# Mutations in a nanobody against a Salmonella LacI-family regulator

The target is a LacI-family transcriptional regulator from Salmonella enterica I, possibly a single domain of it.

Target sequence: MDLTPTPLDMLVGFSHEKVGQATGEYLLSKGYRRPGLLWTADRRAAQRKQGLCSVLQRHAIHAVPQVDVPLPASLSLGRSGLSQLFDEGTFDVIVCSSDTLAQGAMMEAESRGCASRMI

Starting nanobody, numbered sequentially along the chain: EVQLVESGGGLVQAGGSLRLSCVASGITIRGNTMAWYRQPPGNERDWVATIRLRTTSYADSVKGRFTVSRDNAKNTLYLQMNSLEPEDTATYYCWDEDNDIWGQGTLVTVSS

All structures and binding effects described here are computed predictions, not measurements.

1. Arg52→Asn, in CDR2, improves predicted binding and gives a new incumbent. The arginine hydrogen-bonds to the backbone of target Arg34 and Pro35, but brings its positive charge close to that of Arg34. In a shifted pose, the neutral asparagine bonds to target Thr90 and the Ala63 backbone and touches Gly89. Relief of charge repulsion probably contributes to the gain.

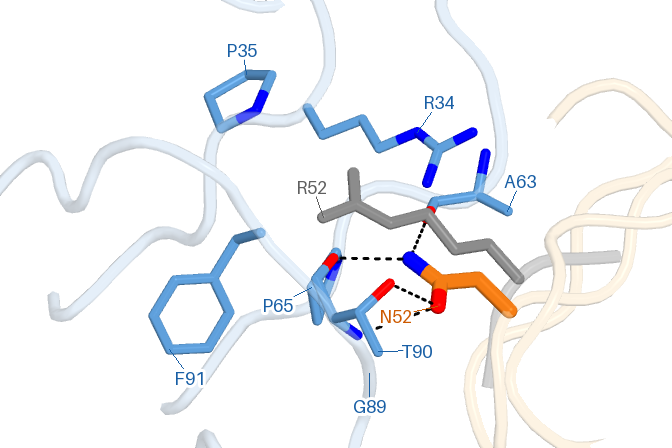
Arg52→Asn near target Arg34, Ala63 and Thr90, with the old side chain gray, the new one orange and target residues blue. Here and below, any dashes link polar atoms that lie close in one sampled model; the text goes by what most predictions agree on, which may be fewer bonds.

2. With Thr33→Ile in CDR1, predicted affinity is higher, and the mutation is carried forward. Threonine only grazes target Arg34 and Thr90, whereas isoleucine rests against Arg34. An arginine has a hydrocarbon stem beneath its charged tip, which may suit the larger nonpolar side chain.

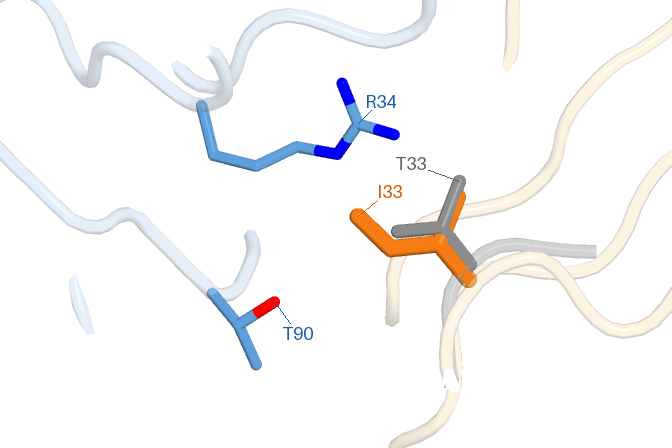
Thr33→Ile beside target Arg34 and Thr90.

3. Glu97→Phe, in CDR3, weakens predicted binding, so the incumbent stays. The glutamate's salt bridge to target Arg34 is exchanged for ring contacts with target Arg33 and Ile61, and binder Ser57 loses its hydrogen bond to the target Ala63 backbone. In this background, the new packing apparently does not repay the lost polar interactions.

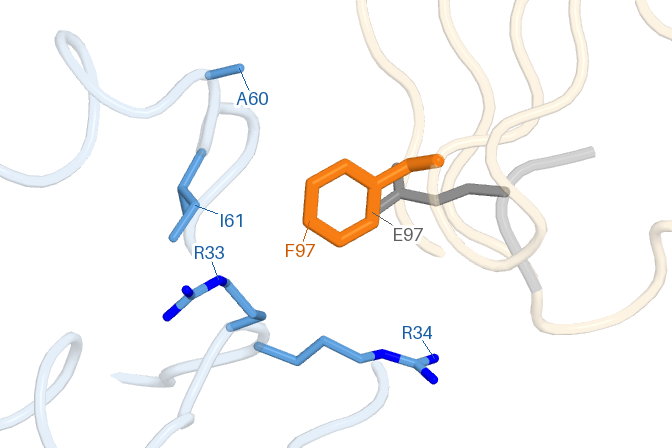
Glu97→Phe among target Arg33, Arg34, Ala60 and Ile61.

4. Under Thr50→Met + Thr55→Trp + Ser57→Arg, all in CDR2, predicted binding is greatly reduced and the variant is dropped. The small original residues line the target from His62 to Pro65, with Thr55 also bonding to target Glu88. The variant cannot be placed reliably on the target. Crowding is plausible, but this trial cannot assign blame among the mutations.

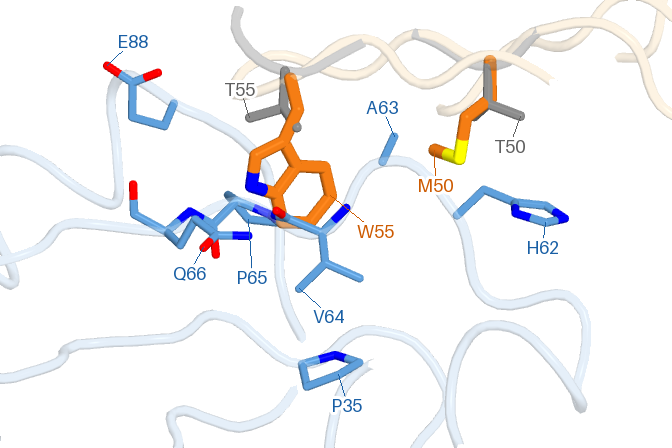
Thr55→Trp and Thr50→Met laid onto the earlier pose, near target His62 to Pro65 and Glu88.

5. Ser57→Phe makes predicted binding much weaker and is discarded. This CDR2 serine hydrogen-bonds to the backbone of target Ala63, and with phenylalanine no dependable binding pose emerges. The ring cannot make that bond and may be too large for a position so near the target's main chain.

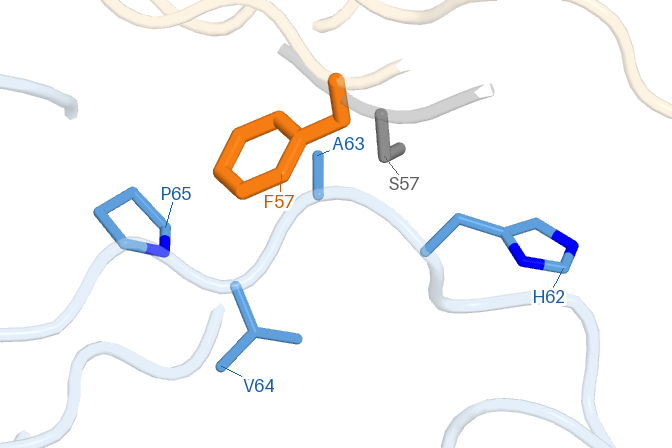
Ser57→Phe alongside target His62, Ala63, Val64 and Pro65.

6. Predicted affinity is far lower with Leu53→Asn in CDR2, and the incumbent stands. Leucine lies against target Gly89 and Thr90. Asparagine turns instead to the backbone of target Asp87 and Glu88, while neighboring binder Asn52 loses its hold on Gly89 and Thr90. The new hydrogen bonds seem a poor substitute for the leucine's nonpolar fit.

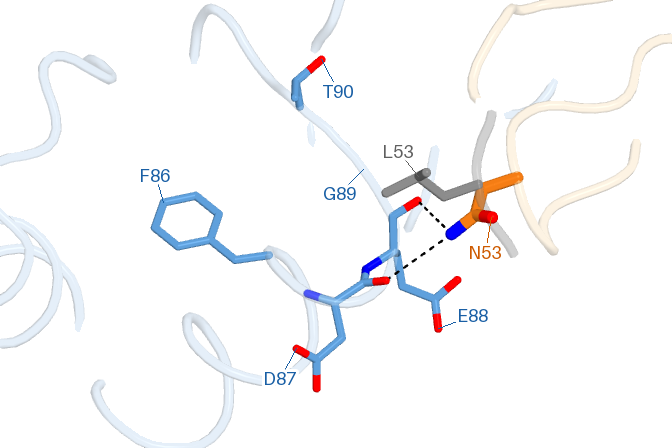
Leu53→Asn beside target residues Phe86 to Thr90.

7. Thr55→Ile reduces predicted binding and is not kept. The CDR2 threonine touches target Ala63, Val64 and Pro65 and hydrogen-bonds to the Glu88 backbone. Isoleucine preserves much of the packing, but the bonds to Glu88 disappear, as does that between binder Ser57 and target Ala63. The threonine's small size and hydroxyl may both matter here.

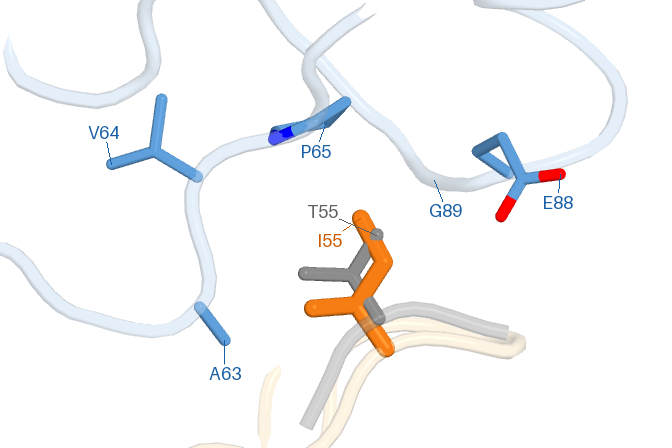
Thr55→Ile near target Ala63, Val64, Pro65 and Glu88.

8. Leu53→Thr leaves predicted binding far weaker, so leucine remains. Where leucine covers target Gly89 and Thr90, threonine yields no trustworthy arrangement whose contacts could be read. Being shorter, polar and branched close to the backbone, it probably cannot reproduce the leucine's fit.

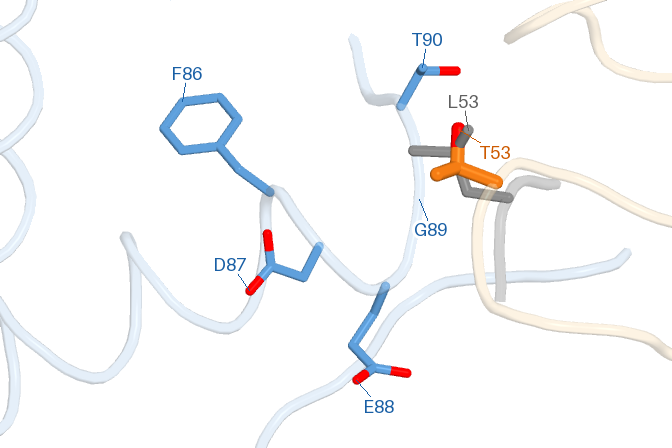
Leu53→Thr laid onto the earlier pose, next to target residues Phe86 to Thr90.

9. Arg54→His, in CDR2, sharply lowers predicted affinity and is set aside. Arginine lies along target Asp87 and Glu88, with a main-chain hydrogen bond to the latter. Histidine hardly reaches Glu88, and binder Asn52, Leu53 and Ser57 each lose a contact. A long, positive side chain likely suits this acidic patch better than a short, mostly neutral ring.

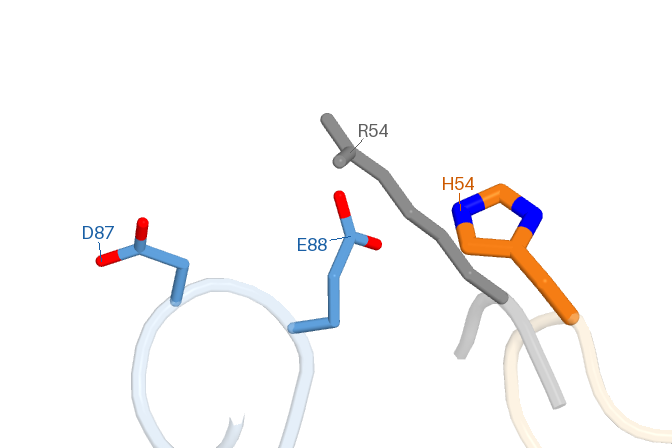
Arg54→His facing target Asp87 and Glu88.

10. With Ser57→Gly, predicted binding is essentially unchanged, and the incumbent is retained. The hydrogen bond to the target Ala63 backbone goes, leaving only a faint contact. That bond therefore looks dispensable, which points to bulk as the likelier problem with phenylalanine in trial 5.

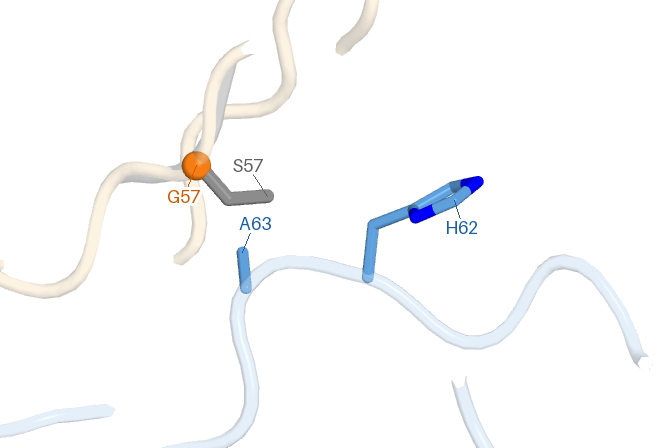
Ser57→Gly near target His62 and Ala63.

11. Leu53→Gly gives weaker predicted binding and is passed over. The leucine's contacts with target Gly89 and Thr90 give way to a glancing one with Glu88, and binder Asn52 again loses its bonds to Thr90. Leucine may thus help seat its neighbor. The contacts do not explain why glycine costs less than asparagine or threonine.

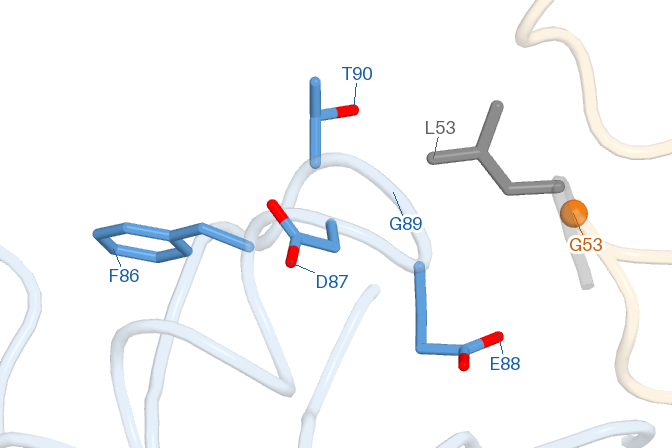
Leu53→Gly beside target residues Phe86 to Thr90.

12. Predicted binding is severely reduced by Ser57→Arg, and serine stays. The bond to the target Ala63 backbone is replaced by nothing identifiable, since the modelled complex is too uncertain. This mutation alone could account for trial 4, so the individual effects of Met50 and Trp55 in that variant remain unknown.

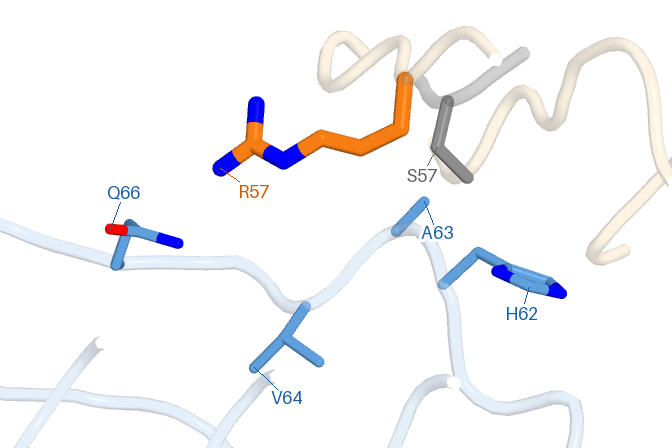
Ser57→Arg near target His62, Ala63, Val64 and Gln66.

13. Ile33→Gln + Asn52→Tyr + Glu97→Phe raises predicted affinity, and the variant becomes the incumbent. The pose shifts. Gln33 bonds to the target Arg33 backbone in place of the isoleucine's contact with Arg34. Tyr52 keeps a bond to the target Thr90 backbone and spreads its ring across Arg34, Ala63, Pro65 and Phe91. Phe97 gives up the salt bridge to target Arg34 and meets Arg33, Ala60 and Ile61. Binder Gly31 also regains a backbone bond to Arg34. No single mutation can take the credit, but the contrast with trial 3 suggests that the value of Phe97 depends on its partners or the pose.

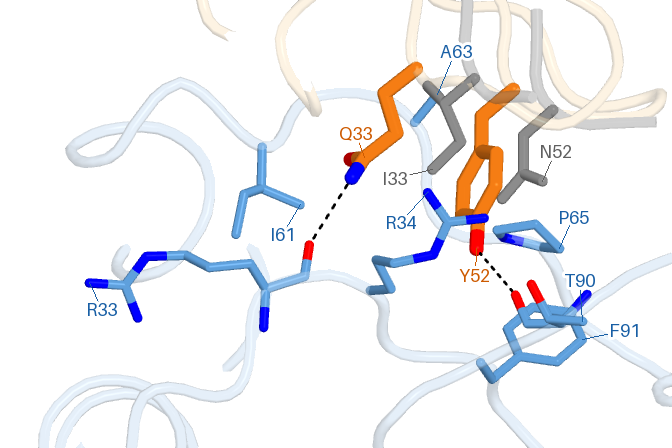
Asn52→Tyr and Ile33→Gln among target Arg33, Arg34, Ala63, Pro65, Thr90 and Phe91.

14. Ser57→His makes predicted binding much weaker and is not adopted. In the new pose, serine bonds to the target His62 backbone and touches His62 and Ala63. Histidine bonds to target Gln57 instead, while binder Gln33 leaves target Arg33 and binder Tyr52 leaves target Phe91. Once more, a large residue here appears to disturb the wider fit.

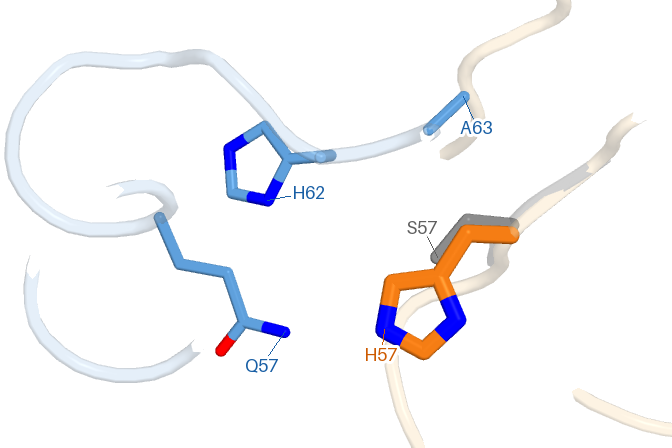
Ser57→His near target Gln57, His62 and Ala63.

15. With Thr50→Val in CDR2, predicted affinity is much lower, so threonine is kept. Valine preserves the contact with target Ala63 and adds His62. However, binder Gly31 and Gln33 lose their bonds to target Arg34 and Arg33, and binder Tyr52 parts from Ala63. The local contacts do not explain why replacing a hydroxyl with a methyl reaches so far.

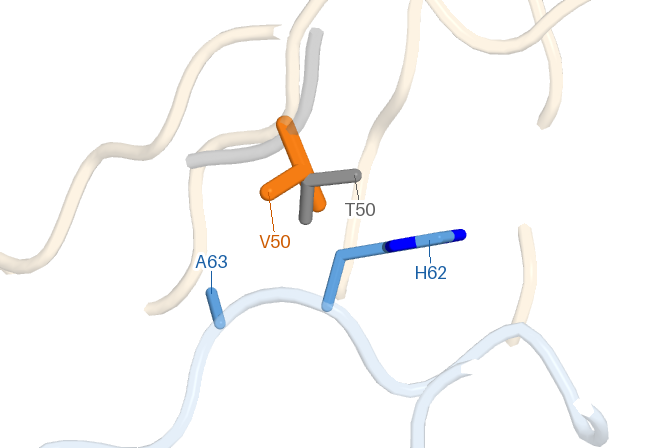
Thr50→Val beside target His62 and Ala63.

16. Phe97→Gly greatly reduces predicted binding, leaving the incumbent in place. The ring's contacts with target Arg33, Ala60 and Ile61 vanish, and glycine makes no lasting contact of its own. Binder Tyr52 also loses target Ala63 and Phe91. In this pose, the CDR3 ring seems to fill its own site and steady the rest of the interface.

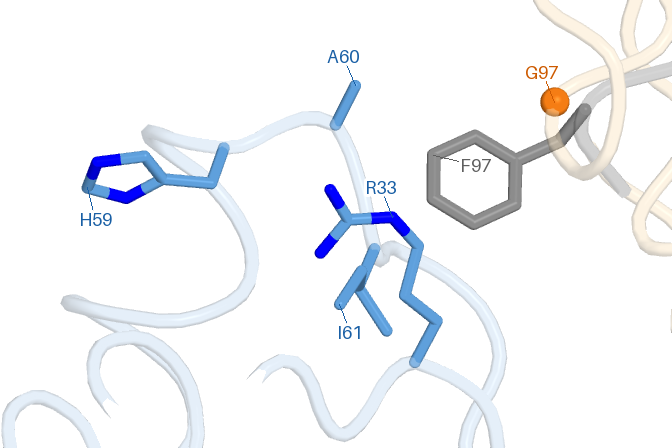
Phe97→Gly near target Arg33, His59, Ala60 and Ile61.

17. Phe97→Tyr leaves predicted binding about the same, and phenylalanine is retained. Tyrosine touches the same target residues, Arg33, Ala60 and Ile61, and adds a hydrogen bond to Arg33. The shared ring appears to do the work, while the new bond may only repay the cost of taking a hydroxyl out of water.

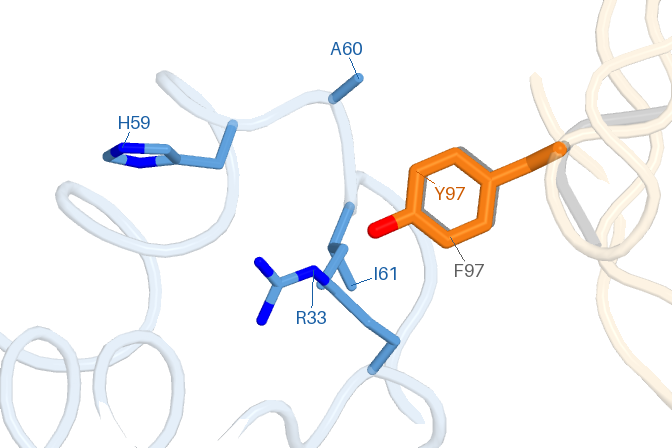
Phe97→Tyr near target Arg33, His59, Ala60 and Ile61.

18. Predicted binding is far weaker with Asp98→Tyr in CDR3, which is discarded. Aspartate forms a salt bridge with target Arg34. Tyrosine lies against target Arg33 and Arg34 and bonds to the Arg33 backbone, but binder Gly31 and Gln33 lose their bonds to these residues. With Glu97 already gone, the negative charge at 98 is probably hard to spare.

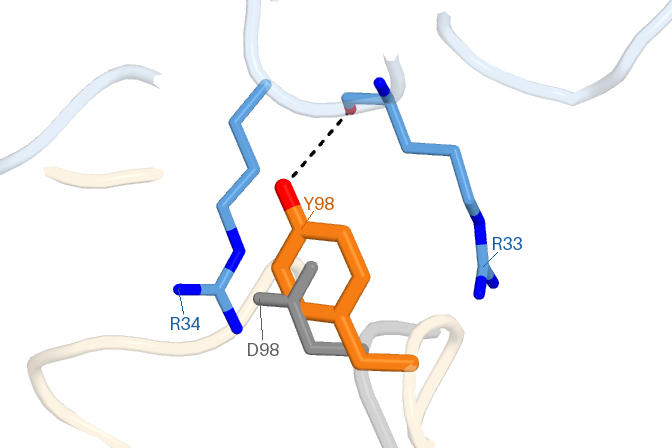
Asp98→Tyr facing target Arg33 and Arg34.

19. Tyr52→Phe improves predicted binding and becomes the incumbent. The ring still meets target Arg34, Ala63, Pro65 and Phe91, losing only the hydrogen bond to the Thr90 backbone, and binder Asp98 now lies closely against Arg34. This largely nonpolar site may accommodate the ring better without a hydroxyl to bury.

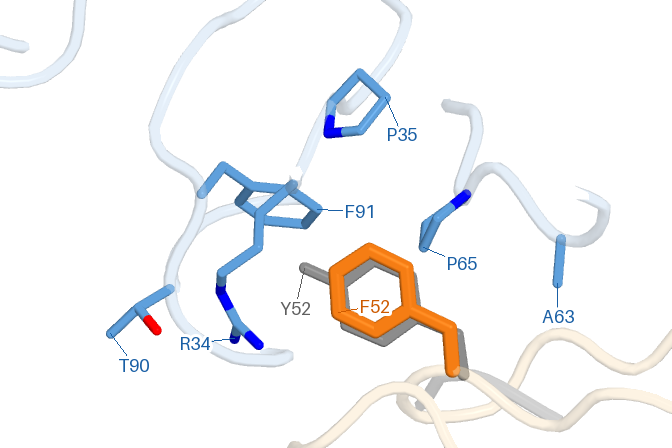
Tyr52→Phe among target Arg34, Pro35, Ala63, Pro65, Thr90 and Phe91.

The best design overall is that of trial 19. It differs from the start by Thr33→Gln + Arg52→Phe + Glu97→Phe, and its predicted binding is much stronger, with a confidently modelled interface.

Final nanobody: EVQLVESGGGLVQAGGSLRLSCVASGITIRGNQMAWYRQPPGNERDWVATIFLRTTSYADSVKGRFTVSRDNAKNTLYLQMNSLEPEDTATYYCWDFDNDIWGQGTLVTVSS

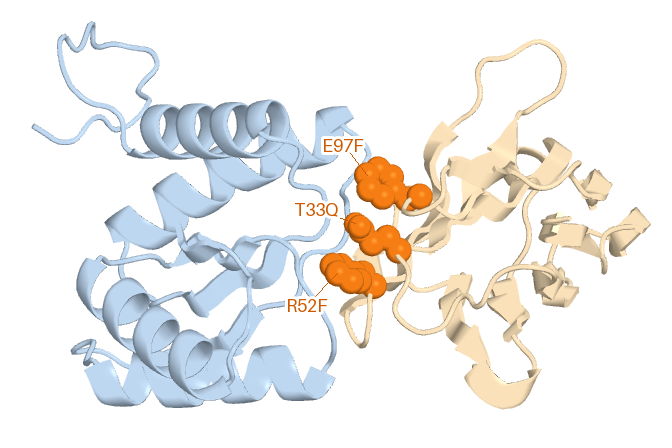
The whole final complex, with the target pale blue, the binder pale orange and side chains that differ from the start shown as orange spheres.

Against this loop-rich face of the target, the predictions favor nonpolar packing supported by well-placed charges. In CDR2, they favor phenylalanine at 52, among target Arg34, Ala63, Pro65 and Phe91, and leucine at 53, against target Pro65, Glu88, Gly89 and Phe91. Arginine at 54 suits the acidic patch around target Glu88. Along target His62 to Pro65, small residues are preferred: threonine at 50 and 55, and serine at 57, where glycine is also tolerated in the earlier pose.

In CDR3, the final pose favors phenylalanine or tyrosine at 97, against target Arg33, Ala60 and Ile61, and aspartate at 98 to pair with target Arg34. In CDR1, Gly31 and Gln33 bond to these same target arginines, although glutamine is never tested alone.

The predictions argue against a positive charge at 52, bulk at 57, small or polar replacements at 53, and nonpolar substitutes for the threonines at 50 and 55. They also disfavor removing the ring at 97 or the charges at 54 and 98. An added hydrogen bond is no assurance of higher predicted affinity, and a mutation disfavored alone may deserve another trial when its neighbors change.